Engineer: How does a nanobody grip a surface where greasy side chains sit among charges of both signs? The target is a DUF951 domain-containing protein from Bacillota.

Target sequence: MLLNPPLRAGDVVQLKKRHACGNDLWKVLFAGADVRLKCELCGRVIFIDRGKFASRFKKRIEIAEDGN

Starting nanobody: QVQLQESGGGLVQAGGSLRLSCAASGNTHRIHSMGWYRQAPGKERELVASISSDGDAAYADSVKGRFTISRDNAKNTVYLQMNSLKPEDTAVYYCAAIQLRRKRRGPRRVEPTAYWGQGTQVTVSS

Here is the predicted structure of the unmutated complex.
């Protein structure tokens, strides 16, 4: 599924699996032919191609305007 | 600001059990996940267990089958039931929470923020 708007640096995404530190939230540092992600808990940076990213992707995180 | 308060640590003989609790207070809206981490002397902090608001849980391999994480969303409290304790489980146990905070600017207006408790000592004697 294509994201609208497209994925860009600064987005926060949830991946389907937690990595070794137990966190599943990642900040997008770069979104081009590959995707560079930083773990929001431990700070680990990973580098994956768009195909692998698509297979691991669960959702982009957004907050309702009322702050709940 | 989220404050985390751990309780339930202590000294226990090998084979025994302990139950840790961690209560979140303050602005507790949108807590995405809570979890337990531990750090033994001379070692790096490691995941023990984490649980999301929907109840999805993950465990370190070293504790599977012995430890159970659970969460009371209404009380913003996470629990760790530790059974069949071993001397290797000796560590300071830290509660952590990730809150989805709203940014004023930037794409998608979200800023996940980690909060940590002060830790509680668990000591397992042989």
């Amino acid at each position: 599924m294509l994201l609208n708007p497209p994925l860009r640096a600064g987005d926060v995404v949830q991946l389907k699996k937690r990595h070794a530190c137990g966190n599943d939230l990642w900040k997008v540092l770069f979104a081009g032919a590959d995707v560079r992600l930083k773990c929001e808990l431990c700070g680990r940076v990973i580098f994956i191609d768009r195909g692998k990213f698509a297979s691991r992707f669960k959702k982009r995180i957004e907050i309702a305007e009322d702050g709940n | 600001q989220v404050q985390l308060q751990e309780s339930g640590g202590g000294l226990v003989q090998a084979g025994g059990s302990l139950r840790l609790s961690c209560a979140a207070s303050g602005n507790t809206h949108r807590i995405h996940s809570m979890g337990w981490y531990r750090q033994a002397p001379g070692k790096e902090r490691e995941l023990v267990a984490s649980i999301s608001s929907d109840g999805d849980a993950a465990y370190a391999d070293s504790v599977k089958g012995r430890f159970t994480i659970s969460r009371d969303n209404a009380k913003n409290t996470v629990y760790l039931q530790m059974n069949s304790l071993k001397p290797e489980d000796t560590a300071v146990y830290y509660c952590a929470a990730i809150q989805l905070r709203r940014k004023r600017r930037g794409p998608r207006r979200v800023e996940p923020t980690a909060y940590w408790g002060q830790g509680t000592q668990v000591t397992v004697s042989s």

Analyst: It has to cover the greasy parts without stranding charges. Initially, binder CDR3 lies against target V12, I61 and I63, while CDR2's D56 pairs with target R18. Numbering is sequential along each chain, not an antibody scheme. All structures and outcomes here are computed, not measured.

Engineer: Each candidate modifies the reference, our best design so far. Is the binder predicted to be worse after S33D in CDR1 and S52D in CDR2?

Analyst: Yes, far worse. Both serines graze target R18, and with the aspartates no reliable pose emerges. Added acid near target D24 might be responsible.

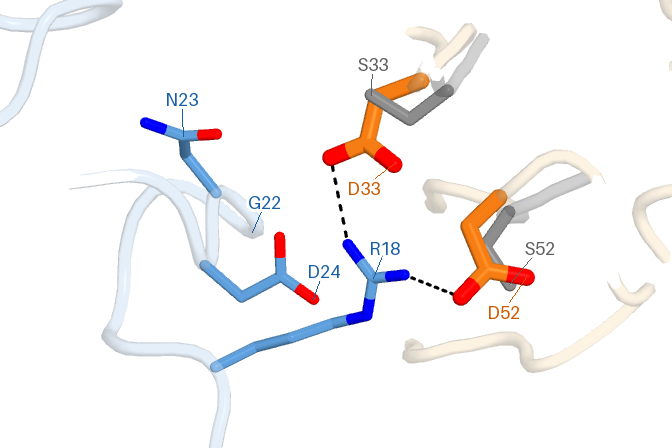
S33D and S52D near target R18 and D24, with old side chains gray, new ones orange and target residues blue. Only one of the repeated predictions is pictured each time, with dashes for its possible hydrogen bonds; a bond that most other predictions lack is treated as absent in the text.

Engineer: Do R30L, S50E and R108D disrupt predicted association?

Analyst: Yes. Binder L30 keeps the contact with target I63, and E50 trades a hydrogen bond to target G22's backbone for a salt bridge with R18. But D108 loses its contact with target E62, and binder P112 leaves target L25.

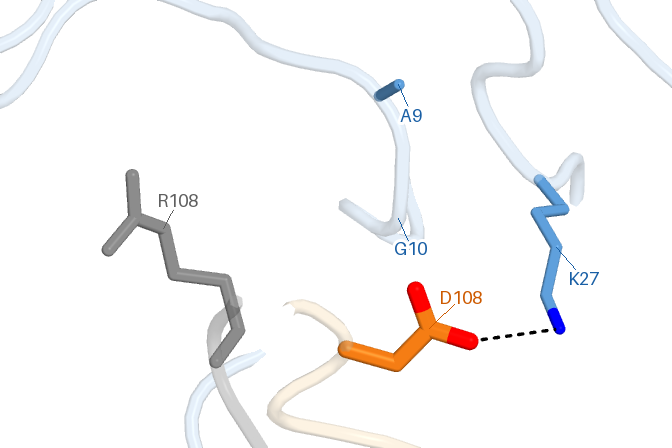
R108D near target A9, G10 and K27, with the old binder overlaid on the new pose.

Engineer: How does predicted affinity change with H29R, R102A and R108G?

Analyst: It holds steady, so the starting design stays. Binder R29 brushes the target's tail, while the CDR3 swaps give up backbone hydrogen bonds to target A64 and E65 and packing against E62. Those contacts seem dispensable here, or their loss is offset.

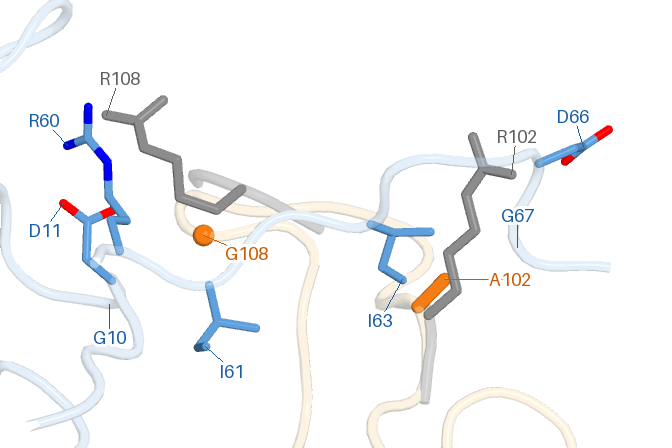
R108G and R102A near target G10, D11 and I63.

Engineer: Is R101T, in CDR3, expected to make a worse binder?

Analyst: Yes. Either residue only grazes target I63, but binder E111 now nears the like-charged target E40, and P112 loses target L25. The arginine may help position the loop.

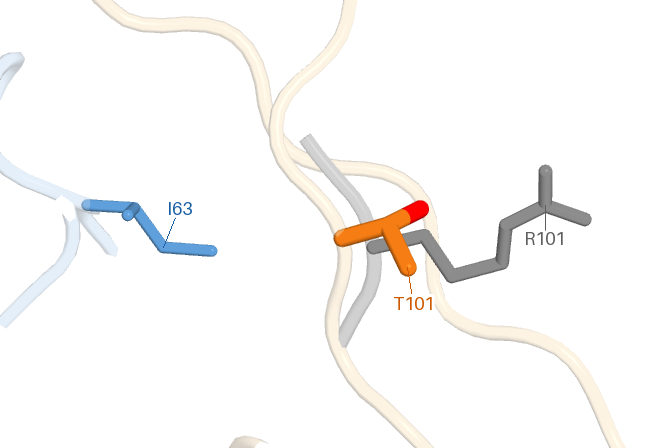
R101T beside target I63.

Engineer: Do I51R, S52A and L100Y disrupt modelled association?

Analyst: Yes, severely, leaving no dependable pose. Originally, binder I51 and S52 skim target R18, and L100 rests on target I61. Charge repulsion or crowding is plausible, but the swaps cannot be separated.

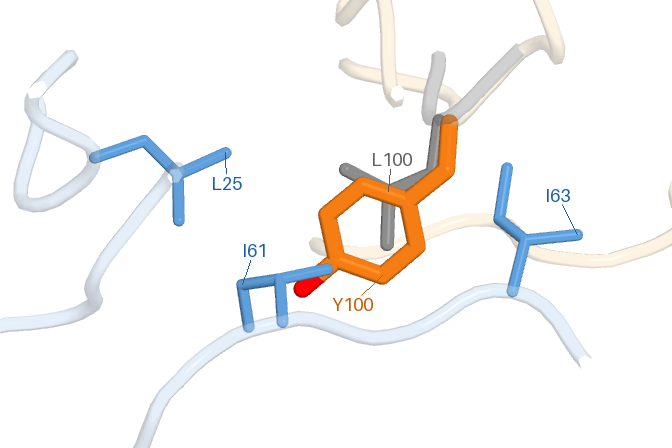
L100Y near target L25, I61 and I63.

Engineer: What happens to predicted affinity with S52N, A57T and G106R?

Analyst: It rises, making this candidate the reference. Binder N52 hydrogen-bonds to both target R18 and D24, which suits an amide able to donate and accept. T57 grazes target R18, and R106 finds no steady partner. Binder R109 also gains a salt bridge with target D11, so the credit stays with the trio.

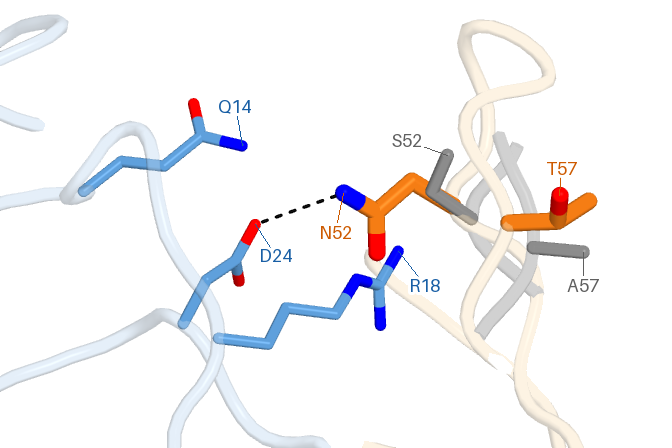
S52N and A57T near target Q14, R18 and D24.

Engineer: Is predicted binding worse after I98Y, R102E and R109Q in CDR3?

Analyst: Yes. Binder Y98 spreads onto target L25 and E40, but E102 loses the hydrogen bond to target A64's backbone, and Q109 reduces the salt bridge with target D11 to a hydrogen bond. Removing positive charge may suit this acidic region poorly.

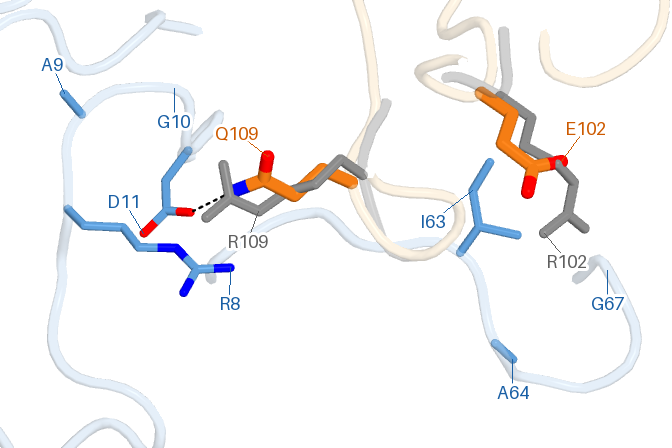
R109Q and R102E near target D11, I63 and A64.

Engineer: Does S50L, in CDR2, disrupt predicted association?

Analyst: No, it promotes it, and L50 joins the reference. The serine's hydrogen bond to target R18 gives way to leucine lying against target G22. Glycine leaves its backbone exposed, and covering it apparently outweighs that bond and some lost packing on target L41.

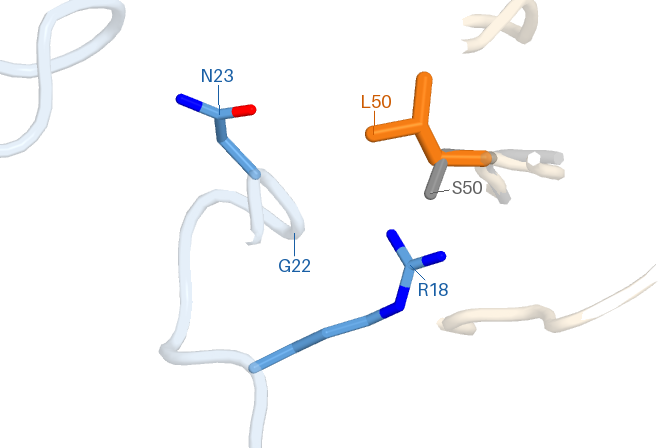
S50L near target R18, G22 and N23.

Engineer: Describe the change in predicted affinity from N52Y.

Analyst: It falls. Tyrosine keeps a hydrogen bond to target R18 and adds one to G22's backbone, but merely leans on D24. Binder L47 also loses target G22, and A58 loses R18. The compact amide probably fits better.

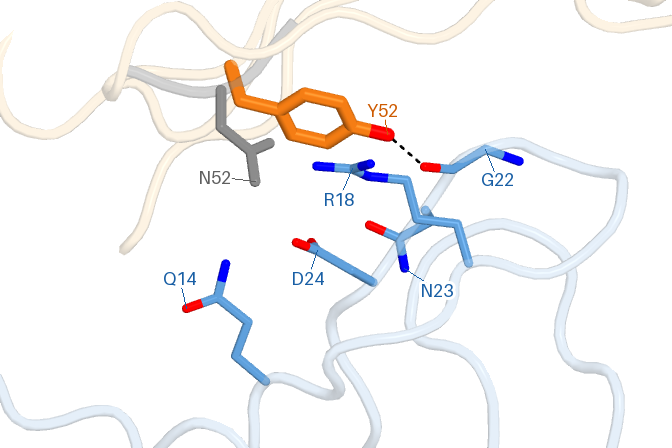
N52Y near target R18, G22 and D24.

Engineer: Is the binder expected to be worse after H29R alone?

Analyst: No, about the same, so the swap is not kept. This CDR1 histidine has no steady partner, and arginine only brushes target N68, suggesting a peripheral position.

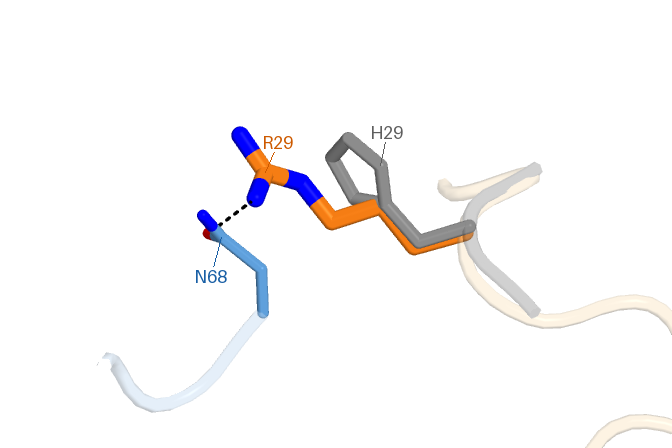
H29R beside target N68.

Engineer: Do L50S, A58I and T113S disrupt computed association?

Analyst: Yes. Binder S50 regains its hydrogen bond to target R18 but uncovers G22. I58 meets target R18 as alanine does, and position 113 still lacks a partner. This fits leucine's earlier benefit, though the other swaps may contribute.

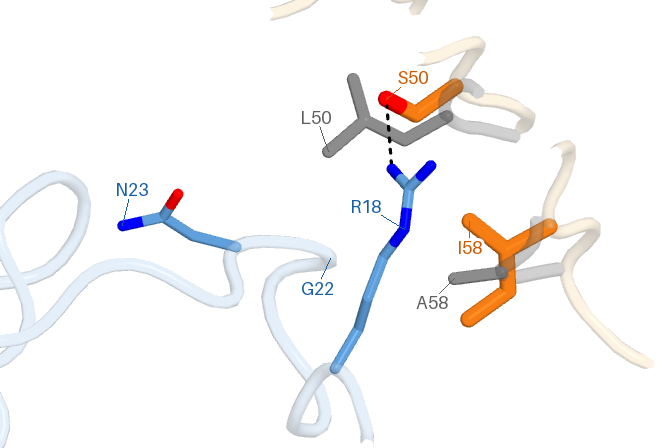
L50S and A58I near target R18 and G22.

Engineer: Where does predicted affinity go with D56S and I98V?

Analyst: Down. Binder S56 escapes the like charge of target D24 but turns the salt bridge with R18 into a hydrogen bond. V98, like isoleucine, only skims target N23, L25 and L41. The lost charge pair is a suspect, though not isolated.

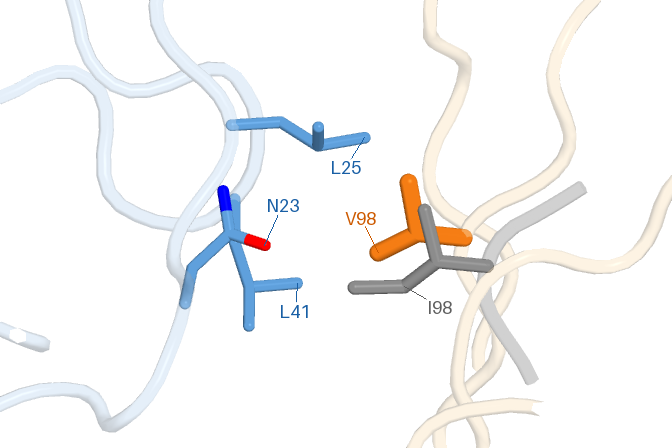
I98V near target N23, L25 and L41.

Engineer: Is the binder predicted to be worse after L50M, A58V and R102K?

Analyst: Yes. Binder M50 only grazes target G22, while V58 still meets target R18. K102 stays against target I63 but loses arginine's hydrogen bond to its backbone. Even conservative swaps can loosen contacts.

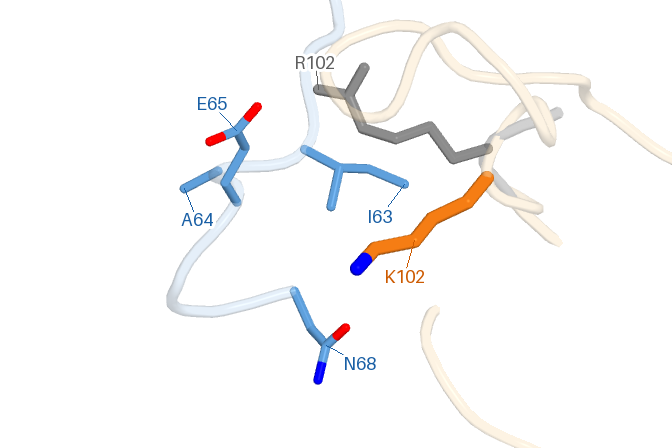
R102K near target I63, A64 and E65.

Engineer: Do T57S and A114T disrupt predicted association?

Analyst: No, they promote it, and both enter the reference. Position 57 still just brushes target R18, whereas the larger T114 in CDR3 settles against target L41, as does binder framework residue Y37. Better coverage of that leucine may explain the pair's gain.

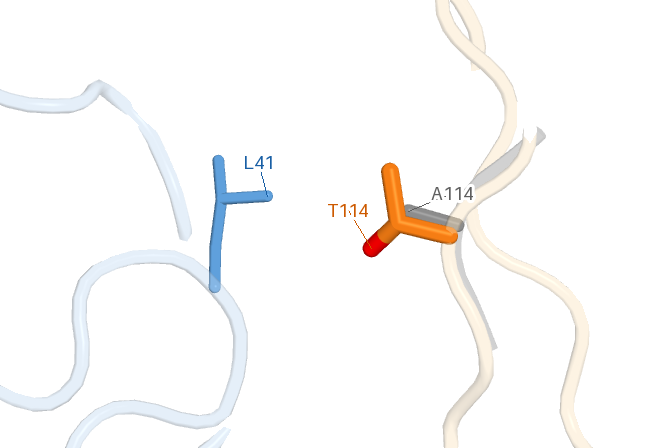
A114T beside target L41.

Engineer: How does predicted affinity respond to R108V?

Analyst: It holds steady, and arginine stays. Valine rests against target E65, giving up a salt bridge with E62 and a backbone hydrogen bond with I63. An exposed salt bridge may be worth little when water competes for both charges.

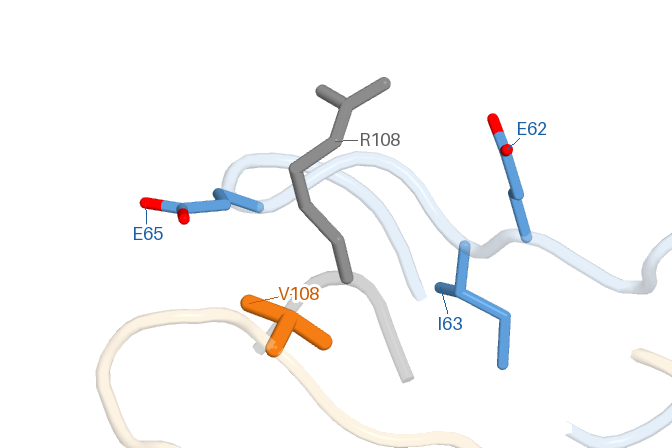
R108V near target E62, I63 and E65.

Engineer: Is P107S, also in CDR3, expected to make a worse binder?

Analyst: No, a better one, and it becomes the reference. Both residues only skim target I63, so contacts don't explain the gain. Removing proline's ring might let the loop relax.

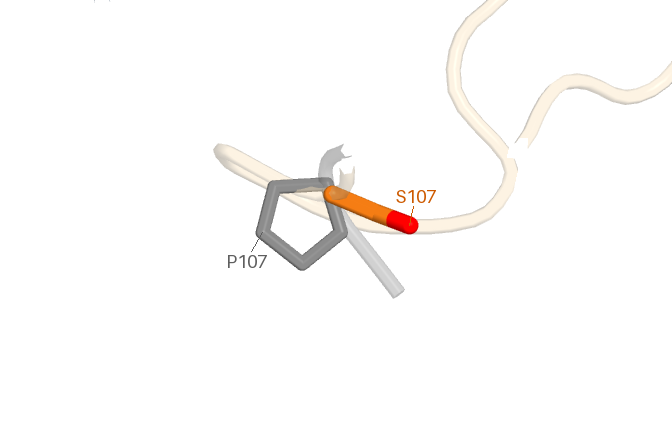
P107S, with no target residue close enough to draw.

Engineer: Do A58N, I98V and R108G disrupt modelled association?

Analyst: Yes, greatly. Binder N58 still meets target R18, but V98 draws back from target L41. G108 keeps its backbone bond to target I63 while losing E62 and E65. Since R108G appears in an earlier neutral candidate, it cannot simply take the blame.

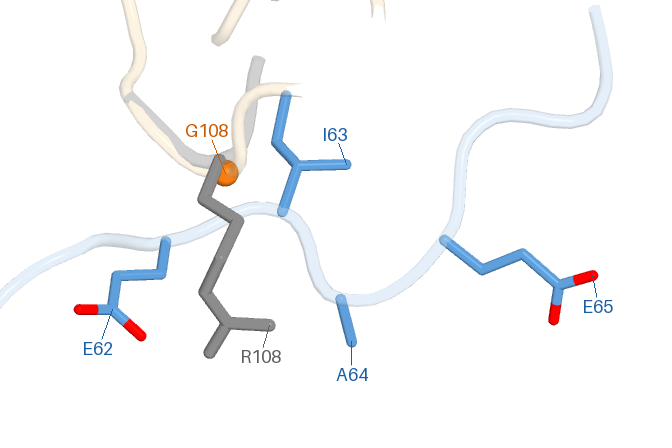
R108G near target E62, I63 and E65.

Engineer: Describe the change in predicted affinity from D56E and V110Q.

Analyst: It falls sharply. The longer binder E56 abandons target R18 for K58. Q110 keeps valine's contacts and hydrogen-bonds to target I61's backbone, but puts a polar group among V12, I61 and I63. Binder R102 also loses backbone bonds to the target's tail. Either swap could be costly.

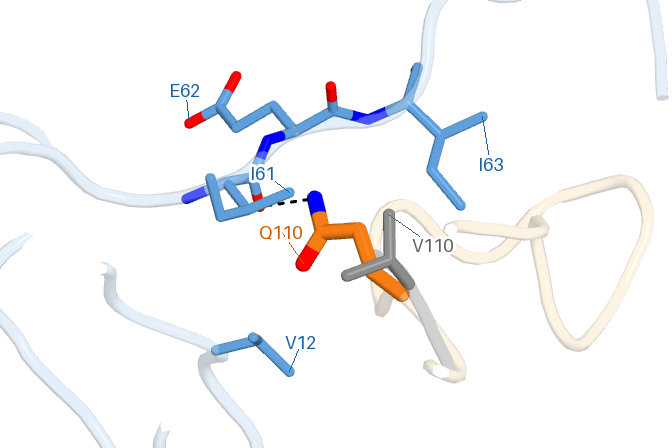
V110Q among target V12, I61, E62 and I63.

Engineer: Which design comes out best overall?

Analyst: The one carrying S50L, S52N, A57S, G106R, P107S and A114T. It is predicted to bind far better than the start, with a confidently modelled interface.

Final sequence: QVQLQESGGGLVQAGGSLRLSCAASGNTHRIHSMGWYRQAPGKERELVALINSDGDSAYADSVKGRFTISRDNAKNTVYLQMNSLKPEDTAVYYCAAIQLRRKRRRSRRVEPTTYWGQGTQVTVSS

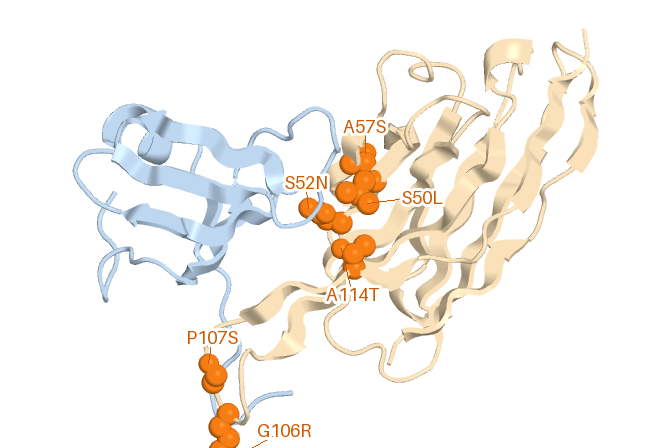
The final complex, with the target pale blue, the binder pale orange and side chains changed from the start as orange spheres.

Engineer: What does this target want from a binder?

Analyst: In CDR2, the predictions favor leucine at 50 over target G22, asparagine at 52 between target R18 and D24, and, less certainly, aspartate at 56 beside R18. In CDR3, they favor keeping L100, V110 and P112 on the target's greasy patch of V12, L25, I61 and I63, with I98 and T114 against target L41. The best design also retains R102 along the target's backbone and R109 at target D11. Binder R101 and S107 appear to help indirectly, while 29 and 108 tolerate some change.

The predictions disfavor tyrosine at 52 and threonine at 101. Combined swaps also caution against extra acids in CDR1 and CDR2, a smaller residue at 98 and a polar one at 110.